Minibinder variants against a Bacteroidales deaminase-reductase domain protein

The binder covers a mostly helical surface on its target, a bacterial bifunctional deaminase-reductase C-terminal domain-containing protein from Bacteroidales. Aromatic and aliphatic side chains make up much of this surface, with aspartates and arginines beside them. All structures and binding outcomes here come from computation, and none has been measured.

Target sequence: MAKVRIVVAMTLDGCLPAKEDGRLEWLKTDRRGFRRWYGSCDRRLSDDEPFVDFLCMKDRPDNRATYLAEIYDAGHLRLLHGLFLYHAVDEIVFYLLPVIRRGGVSIVGEFSAAEWKCVQIRRYGNGICRIVYRKLLQ

Starting binder, 67 residues: QDPVLRRIIHYLKQIKRLLDAGKSPSAELWRQADDALEEKSGDEPNAFYEELKAAAKEYRKTFRRMQ

In silico complex, binder last:
């Protein structure tokens, strides 16, 4: 069965990072950020693939691919919405930035109710915490 | 959570699978998709619903070309 991993950049209060935040640039460019996950996925989801077409491909009986979605910009929220609405997310990688934005673009409203198991925690010198959660079955 | 949007996705996924296999979706399946889209049409617009509506339109074009 295919798997969907999302890698999310999020402030402590559940918002997208500011576009100019140097820690977001670190996530985009440093090998410990988003790039860490490229080698462990078979396909990266893009904004221009229709959601239903993606679901049909993902759910083919012999598909064992791991799909990766990067969530750090307002343009990514449409994909995030569909993934949680359809309960399609199997793993969440959080990169928590050490900032509270108050009034930024919130992403926590897109998360659907489910239980998750923490499988990894890492802290970095720039104050970012990486936390990996895997969805519990049932 | 939006159960109507979930039902739209469910029906369109079935339609797409059939079309990809060269098979004809039933009249009942098209009706179910159309009914779910209509149920949502009175609500506040959102980009995700508009994408689903566009997908349904494209699937109908594909079906007509198969006939």
């Amino acid at each position: 069965m295919a798997k969907v991993r999302i890698v999310v950049a999020m402030t402590l209060d559940g918002c997208l990072p500011a576009k100019e935040d140097g820690r977001l640039e670190w996530l985009k460019t440093d090998r410990r950020g988003f790039r860490r996950w490229y080698g462990s996925c078979d396909r990266r989801l893009s904004d221009d693939e229709p959601f239903v077409d993606f679901l049909c491909m993902k759910d083919r009986p012999d598909n064992r691919a791991t799909y990766l979605a990067e969530i750090y910009d307002a343009g990514h929220l449409r994909l995030l919405h569909g993934l949680f609405l359809y309960h399609a997310v199997d793993e969440i990688v959080f990169y928590l930035l050490p900032v509270i934005r108050r009034g930024g673009v919130s992403i926590v409203g897109e998360f659907s109710a489910a239980e998750w198991k923490c499988v990894q925690i890492r802290r970095y010198g720039n104050g970012i915490c990486r936390i990996v959660y895997r969805k519990l079955l049932q | 959570q939006d159960p109507v949007l979930r039902r739209i996705i469910h029906y369109l996924k079935q339609i797409k699978r059939l079309l990809d296999a060269g098979k004809s979706p039933s009249a009942e399946l098209w009706r179910q998709a159309d009914d779910a889209l209509e149920e949502k049409s009175g609500d506040e617009p959102n980009a995700f619903y508009e994408e689903l509506k566009a997908a349904a339109k494209e699937y109908r074009k594909t079906f007509r070309r198969m006939q």

The nonpolar part of the target site comprises Phe51, Val52, Leu55, Cys56, Gly82, Leu85 and Tyr86, alongside the more polar Asp53, Asp59, Arg78 and His81. The binder meets it with Leu5, Arg6, Ile9, Leu12, Lys13 and Lys16 from helix 1, and Phe48, Glu51 and Tyr59 from helix 3. Every change is made in the binder, and each mutant is compared with the parent sequence, meaning the best design up to that point.

The first mutant changes isoleucine 9 to tyrosine and lysine 13 to asparagine, and comes out far behind in the prediction. In the parent sequence, Ile9 rests against target Leu85 and Tyr86. Lys13 lies along target Leu55 and Cys56, forming a salt bridge with Asp59 and a hydrogen bond to Tyr86. The mutant cannot be placed reliably on the target. Tyrosine may be too bulky, or asparagine too short and polar, but their effects cannot be separated.

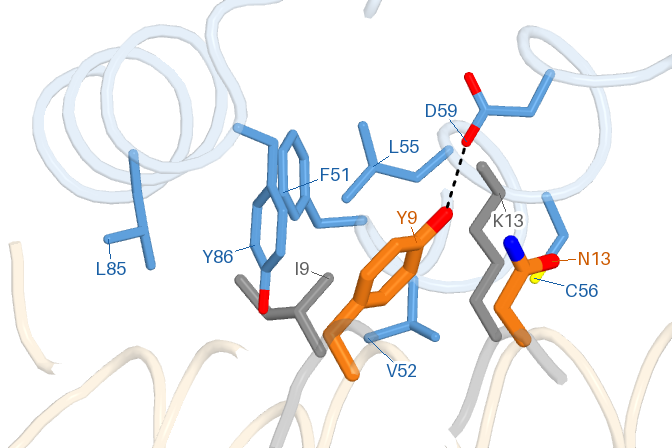
Isoleucine 9 to tyrosine and lysine 13 to asparagine near target Leu55, Asp59, Leu85 and Tyr86, with old side chains gray, new ones orange and target residues blue. Throughout, dashed lines are the polar contacts of just the one model drawn; the text counts only contacts that most of the models share.

Changing glutamate 51 to aspartate puts the next mutant far ahead in the prediction. Both acids, on helix 3, hydrogen-bond to the backbone of target Phe51 and pair with target Arg78, but aspartate also packs against that arginine. The shorter side chain plausibly holds the same polar links more snugly and with less flexibility. The gain comes even though Ile9 loses contact with target Leu85 and Lys13 packs less closely on target Asp59. Asp51 is carried forward.

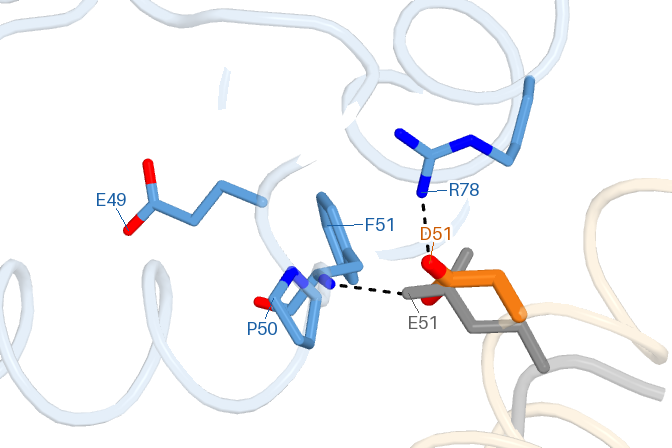
Glutamate 51 to aspartate, beside target Glu49, Pro50, Phe51 and Arg78.

Arginine 6 to leucine, in helix 1, comes out ahead in the prediction. Arginine leans on target Leu85 and donates a hydrogen bond to its backbone, while leucine keeps only the packing. A nonpolar partner for Leu85 seems to be worth more than that bond. Leu6 joins the parent sequence.

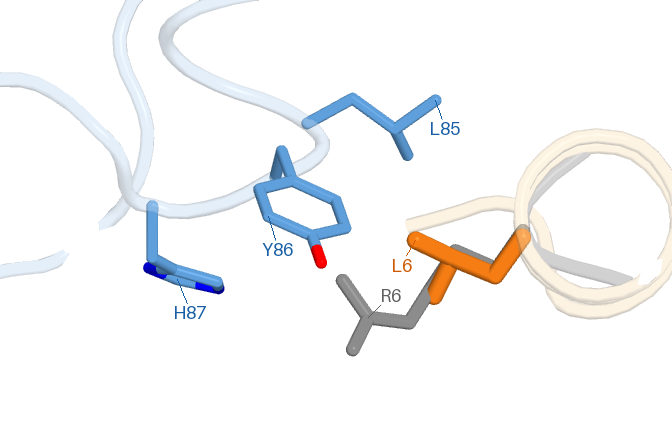
Arginine 6 to leucine, with target Leu85, Tyr86 and His87.

With aspartate 2 to glutamine and isoleucine 9 to leucine, the mutant falls behind in the prediction. Asp2, in the opening loop, only grazes target Leu85, and glutamine finds no lasting partner. Leu9 keeps target Tyr86 and adds Phe51 and Leu55. Elsewhere, Leu5 leaves target Leu85, and Lys13 trades packing on target Val52 for Asp59. The wider reach at position 9 may come at the cost of how helix 1 sits, though neither change is tested alone.

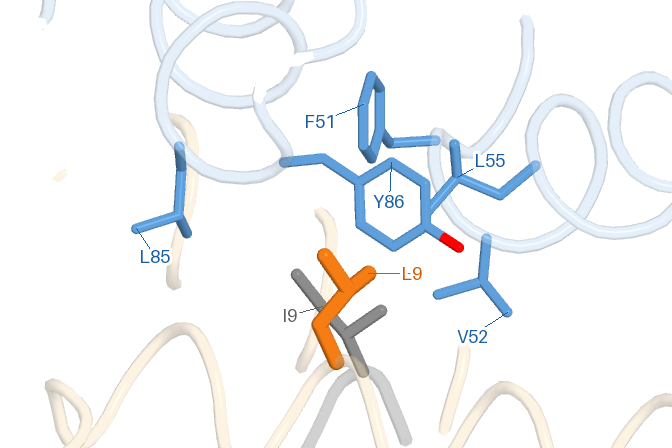
Isoleucine 9 to leucine, among target Phe51, Leu55 and Tyr86.

Phenylalanine 48 to tyrosine lands far behind in the prediction. The parent's ring, on helix 3, nestles among target Phe51, Arg78, His81, Gly82 and Leu85, whereas the mutant has no dependable bound arrangement. The only addition is a hydroxyl, which suggests that this spot lacks either the room or a hydrogen-bonding partner for it.

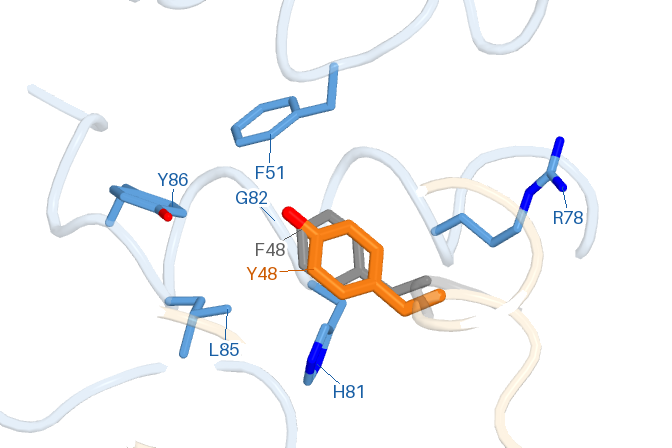
Phenylalanine 48 to tyrosine, with target Phe51, Arg78, His81, Gly82 and Leu85.

The mutant carrying leucine 6 to valine comes out behind in the prediction. Both side chains touch target Leu85, so the contacts do not explain the difference. Valine's shorter reach and lower preference for helices are possible causes. Leu6 stays.

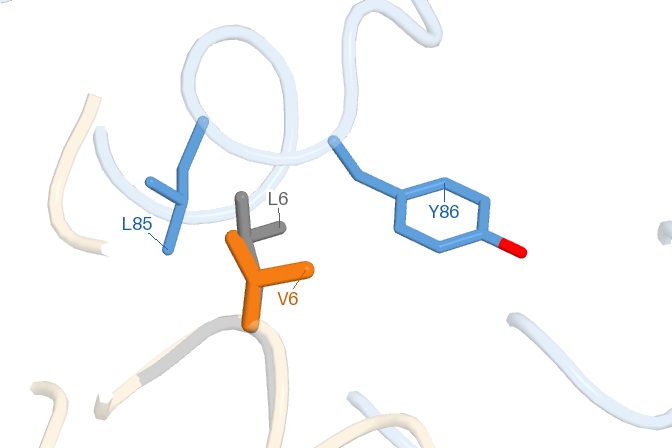
Leucine 6 to valine, next to target Leu85 and Tyr86.

Together, lysine 13 to methionine and phenylalanine 48 to leucine come out ahead in the prediction. Met13 keeps lysine's contacts with target Val52, Leu55 and Cys56, and packs against Tyr86 where lysine made a hydrogen bond. The salt bridge to target Asp59 passes to binder Arg17. Leu48 holds target Phe51, His81 and Gly82 but gives up Arg78 and Leu85. Meanwhile Leu6 gains target Tyr86, and Ile9 gains target Phe51. Methionine may suit its nonpolar surroundings, and a smaller residue at 48 may let the helices settle, but the credit belongs to the pair. Both enter the parent sequence.

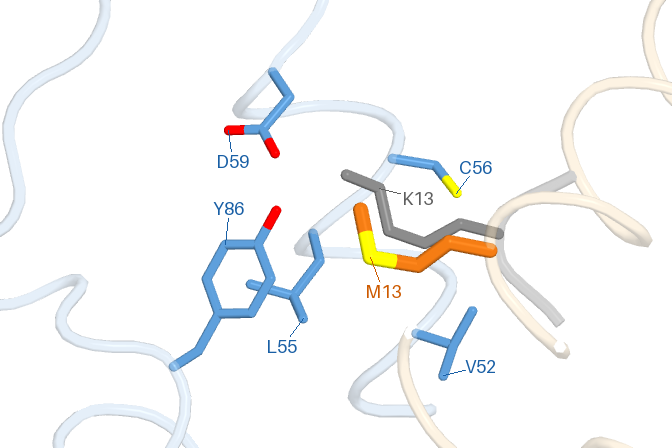
Lysine 13 to methionine, with target Val52, Leu55, Cys56, Asp59 and Tyr86.

Next come isoleucine 9 to glutamate and aspartate 20 to glutamate, which leave the mutant far behind in the prediction. Ile9 sits against the rings of target Phe51 and Tyr86, while Asp20 only brushes target Arg60. No trustworthy complex emerges for the mutant. Burying a charge against those rings is the likelier problem, although the pairing leaves that unproven.

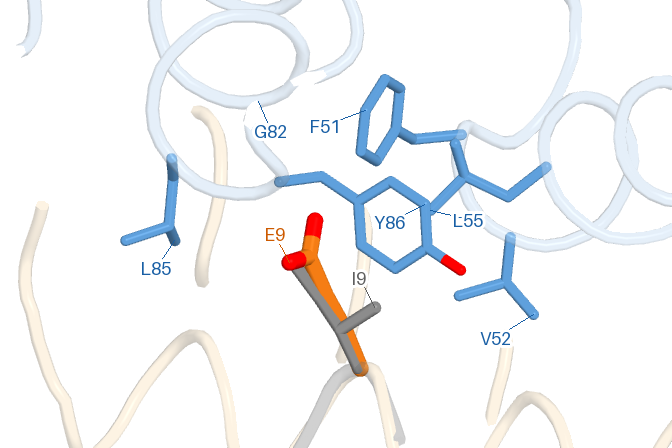
Isoleucine 9 to glutamate, laid onto the earlier design's pose near target Phe51, Leu55 and Tyr86.

Glutamine 1 to phenylalanine with histidine 10 to tyrosine comes out about level in the prediction. Either residue at position 1 merely skims target Leu85. His10 has a marginal contact with target Tyr86, and tyrosine makes no stable one. Aromatic rings apparently add little at this fringe, and the parent sequence stands.

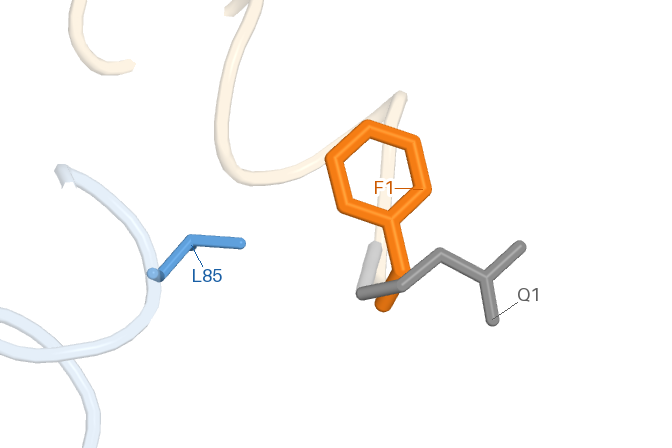
Glutamine 1 to phenylalanine, near target Leu85.

Changing tyrosine 59 to arginine sends the mutant far behind in the prediction. The tyrosine, on helix 3, covers target Val52 and hydrogen-bonds to target Asp53. Arginine forms a salt bridge with Asp53 but loses Val52, and binder Lys16 gives up its own bridge to Asp53, only packing against it. The mutant therefore seems to swap one ion pair for another while losing the ring's packing, and a new contact from Ile9 to target Val52 does not compensate.

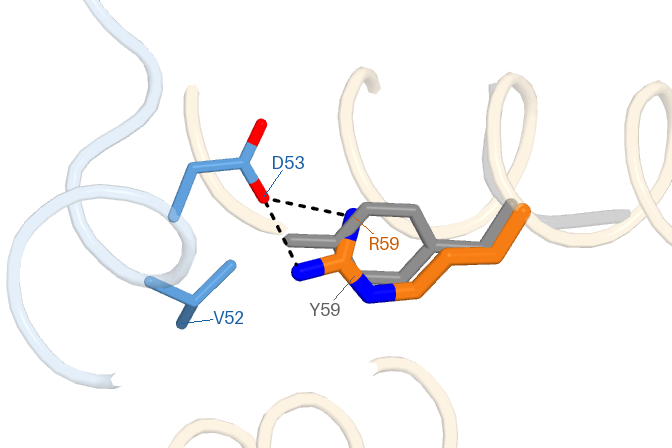
Tyrosine 59 to arginine, beside target Val52 and Asp53.

A mutant combining leucine 6 to arginine and leucine 52 to histidine comes out far behind in the prediction. Arg6 retains target Tyr86 but loses Leu85. Binder Leu52 scarcely reaches target Val52, and histidine only skirts target Phe51 and Val52. Met13 also loses target Tyr86, while Ile9 picks up target Val52 and Leu55. The result agrees with the earlier preference for leucine over arginine at 6, and a polar histidine near the nonpolar patch may add to the cost.

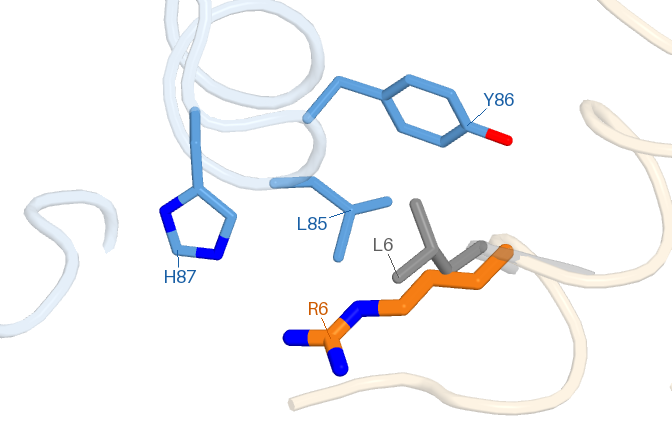
Leucine 6 to arginine, with target Leu85, Tyr86 and His87.

Leucine 12 to valine finishes behind in the prediction. Either residue meets target Val52, but the neighbors on helix 1 rearrange: Ile9 moves from target Phe51 to Leu85, and Lys16 adds packing on target Val52 and Asp53. The longer leucine may support a better seating of the helix.

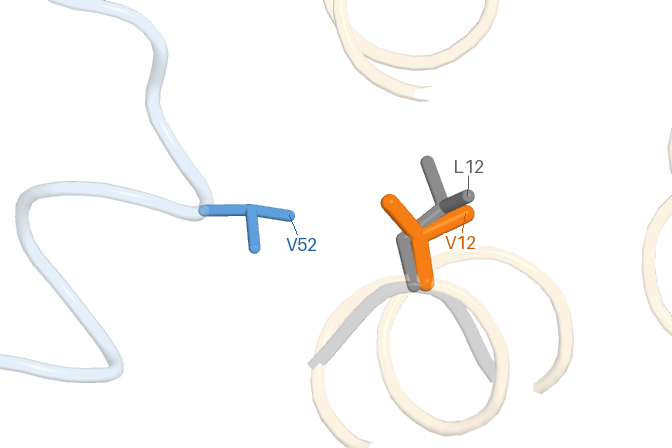
Leucine 12 to valine, against target Val52.

Pairing histidine 10 to asparagine with aspartate 51 to threonine puts the mutant behind in the prediction. Position 10 remains at the edge of target Tyr86. Thr51 hardly reaches target Phe51 and Arg78, losing aspartate's backbone hydrogen bond and salt bridge, and Ile9 also slips off target Phe51. Since position 10 contributes so little contact, removal of the carboxylate is the more probable cause.

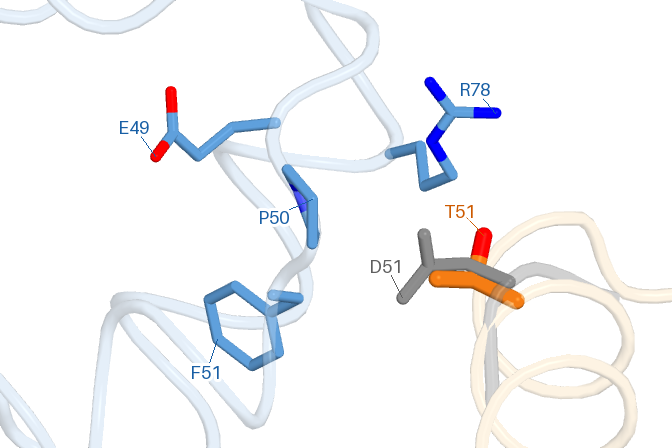
Aspartate 51 to threonine, beside target Glu49, Pro50, Phe51 and Arg78.

With methionine 13 to isoleucine, the prediction is essentially unchanged. Isoleucine lets go of target Val52 but still covers Leu55, Cys56 and Tyr86, so this patch appears to accept nonpolar side chains of different shapes. The parent sequence keeps Met13.

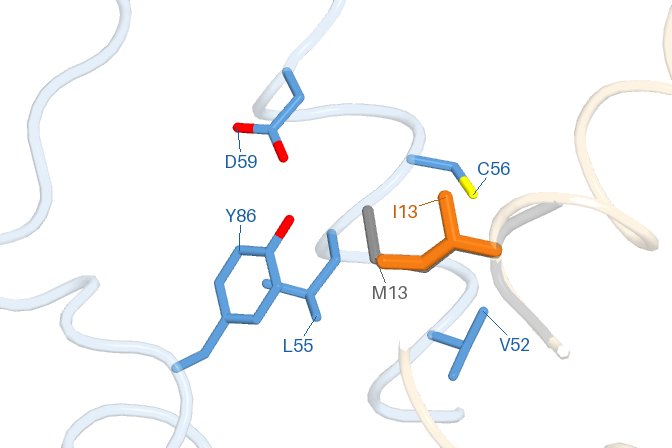
Methionine 13 to isoleucine, with target Val52, Leu55, Cys56 and Tyr86.

Isoleucine 9 to tryptophan plus leucine 48 to threonine comes out far behind in the prediction. Both parent residues press on target Phe51, with Ile9 also reaching target Tyr86 and Leu48 reaching target His81 and Gly82. The mutant's placement is too uncertain to assign contacts. Tryptophan could overfill its space, threonine could be too small and polar for its own, or both.

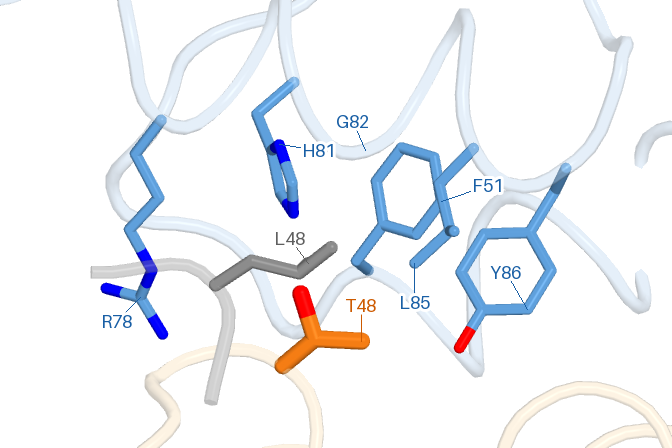
Leucine 48 to threonine, among target Phe51, His81 and Gly82.

The mutant with leucine 6 to alanine and leucine 12 to histidine ends up behind in the prediction. Alanine loses target Tyr86 and is left with a faint touch on Leu85, while His12 still meets target Val52. Leu5 also parts from target Leu85, and Ile9 from target Tyr86. Thinner nonpolar coverage is a reasonable explanation, though histidine's polarity may contribute.

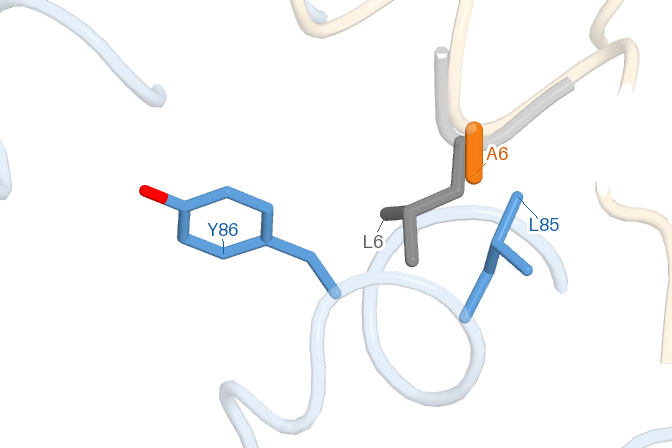
Leucine 6 to alanine, next to target Leu85 and Tyr86.

Alanine 27 to proline and serine 41 to alanine leave the mutant roughly even with the parent sequence in the prediction. Both positions belong to helix 2 and have no sustained contact with the target before or after, which probably explains the lack of effect. Neither change is kept.

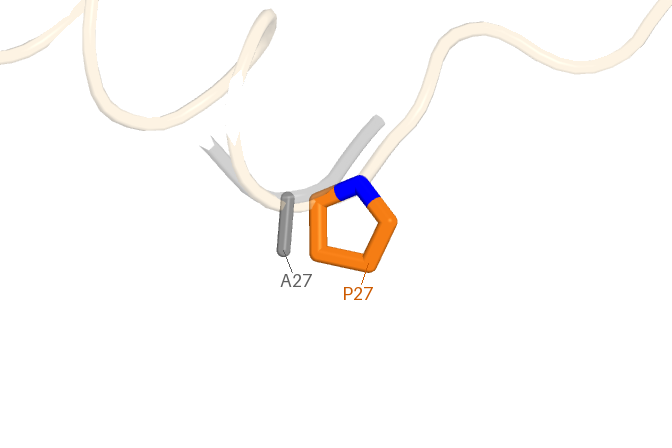
Alanine 27 to proline, with no target residue close enough to be drawn.

Leucine 6 to proline with aspartate 20 to alanine comes out far behind in the prediction. Proline keeps target Leu85 but loses Tyr86, Ala20 drops the glancing contact with target Arg60, and Leu48 gains target Arg78. These modest shifts hardly account for so large a fall. Proline lacks the backbone hydrogen used in helical bonding, so it may disturb helix 1.

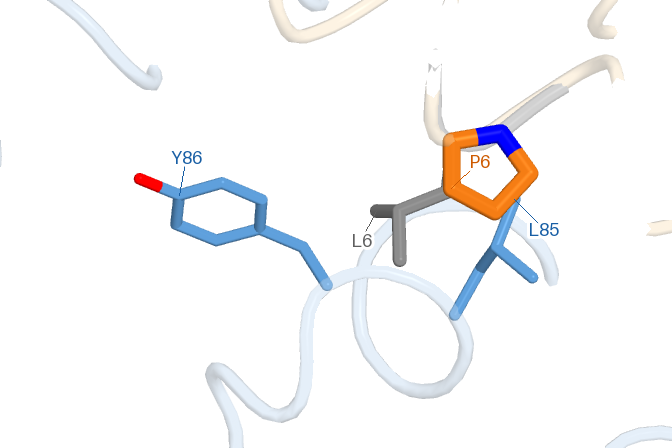
Leucine 6 to proline, next to target Leu85 and Tyr86.

The best design overall carries arginine 6 to leucine, lysine 13 to methionine, phenylalanine 48 to leucine and glutamate 51 to aspartate. It comes out far ahead of the starting binder in the prediction, and its interface is modelled with confidence.

Final binder sequence: QDPVLLRIIHYLMQIKRLLDAGKSPSAELWRQADDALEEKSGDEPNALYEDLKAAAKEYRKTFRRMQ

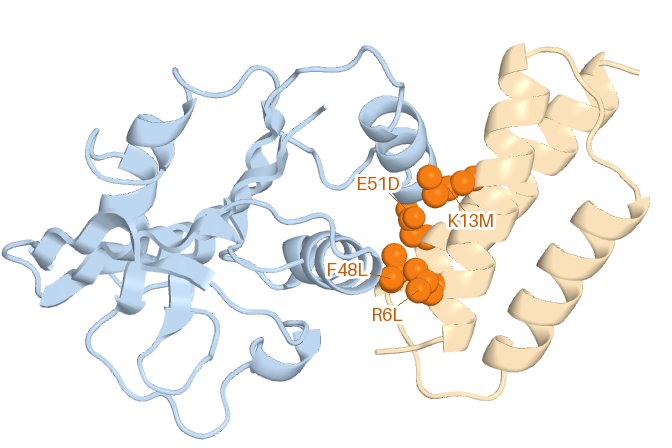
The whole final complex, with the target pale blue, the binder pale orange and the side chains that differ from the start as orange spheres.

Against this target, the predictions favor an aliphatic face on binder helix 1. Leu5 and Leu6 cover target Leu85, Ile9 meets target Phe51 and Tyr86, and Leu12 rests on target Val52. Methionine or isoleucine serves at 13, over target Leu55, Cys56 and Tyr86. Beyond this face, Lys16 and Arg17 supply positive charges for target Asp53 and Asp59. On helix 3, the predictions favor a nonpolar residue at 48 against target Phe51, His81 and Gly82, with leucine in the best design. They also favor a short acid at 51, linking target Arg78 and the Phe51 backbone, and a tyrosine at 59 that engages both target Val52 and Asp53.

For predicted binding, the single changes to avoid are tyrosine at 48, arginine at 59, glutamate at 51, arginine at 6, and valine at 6 or 12. Paired changes argue, less directly, against charged or large aromatic residues at 9, alanine or proline at 6, and threonine at 48 or 51. The changes tried at the binder's tip and on helix 2 offer no predicted gain.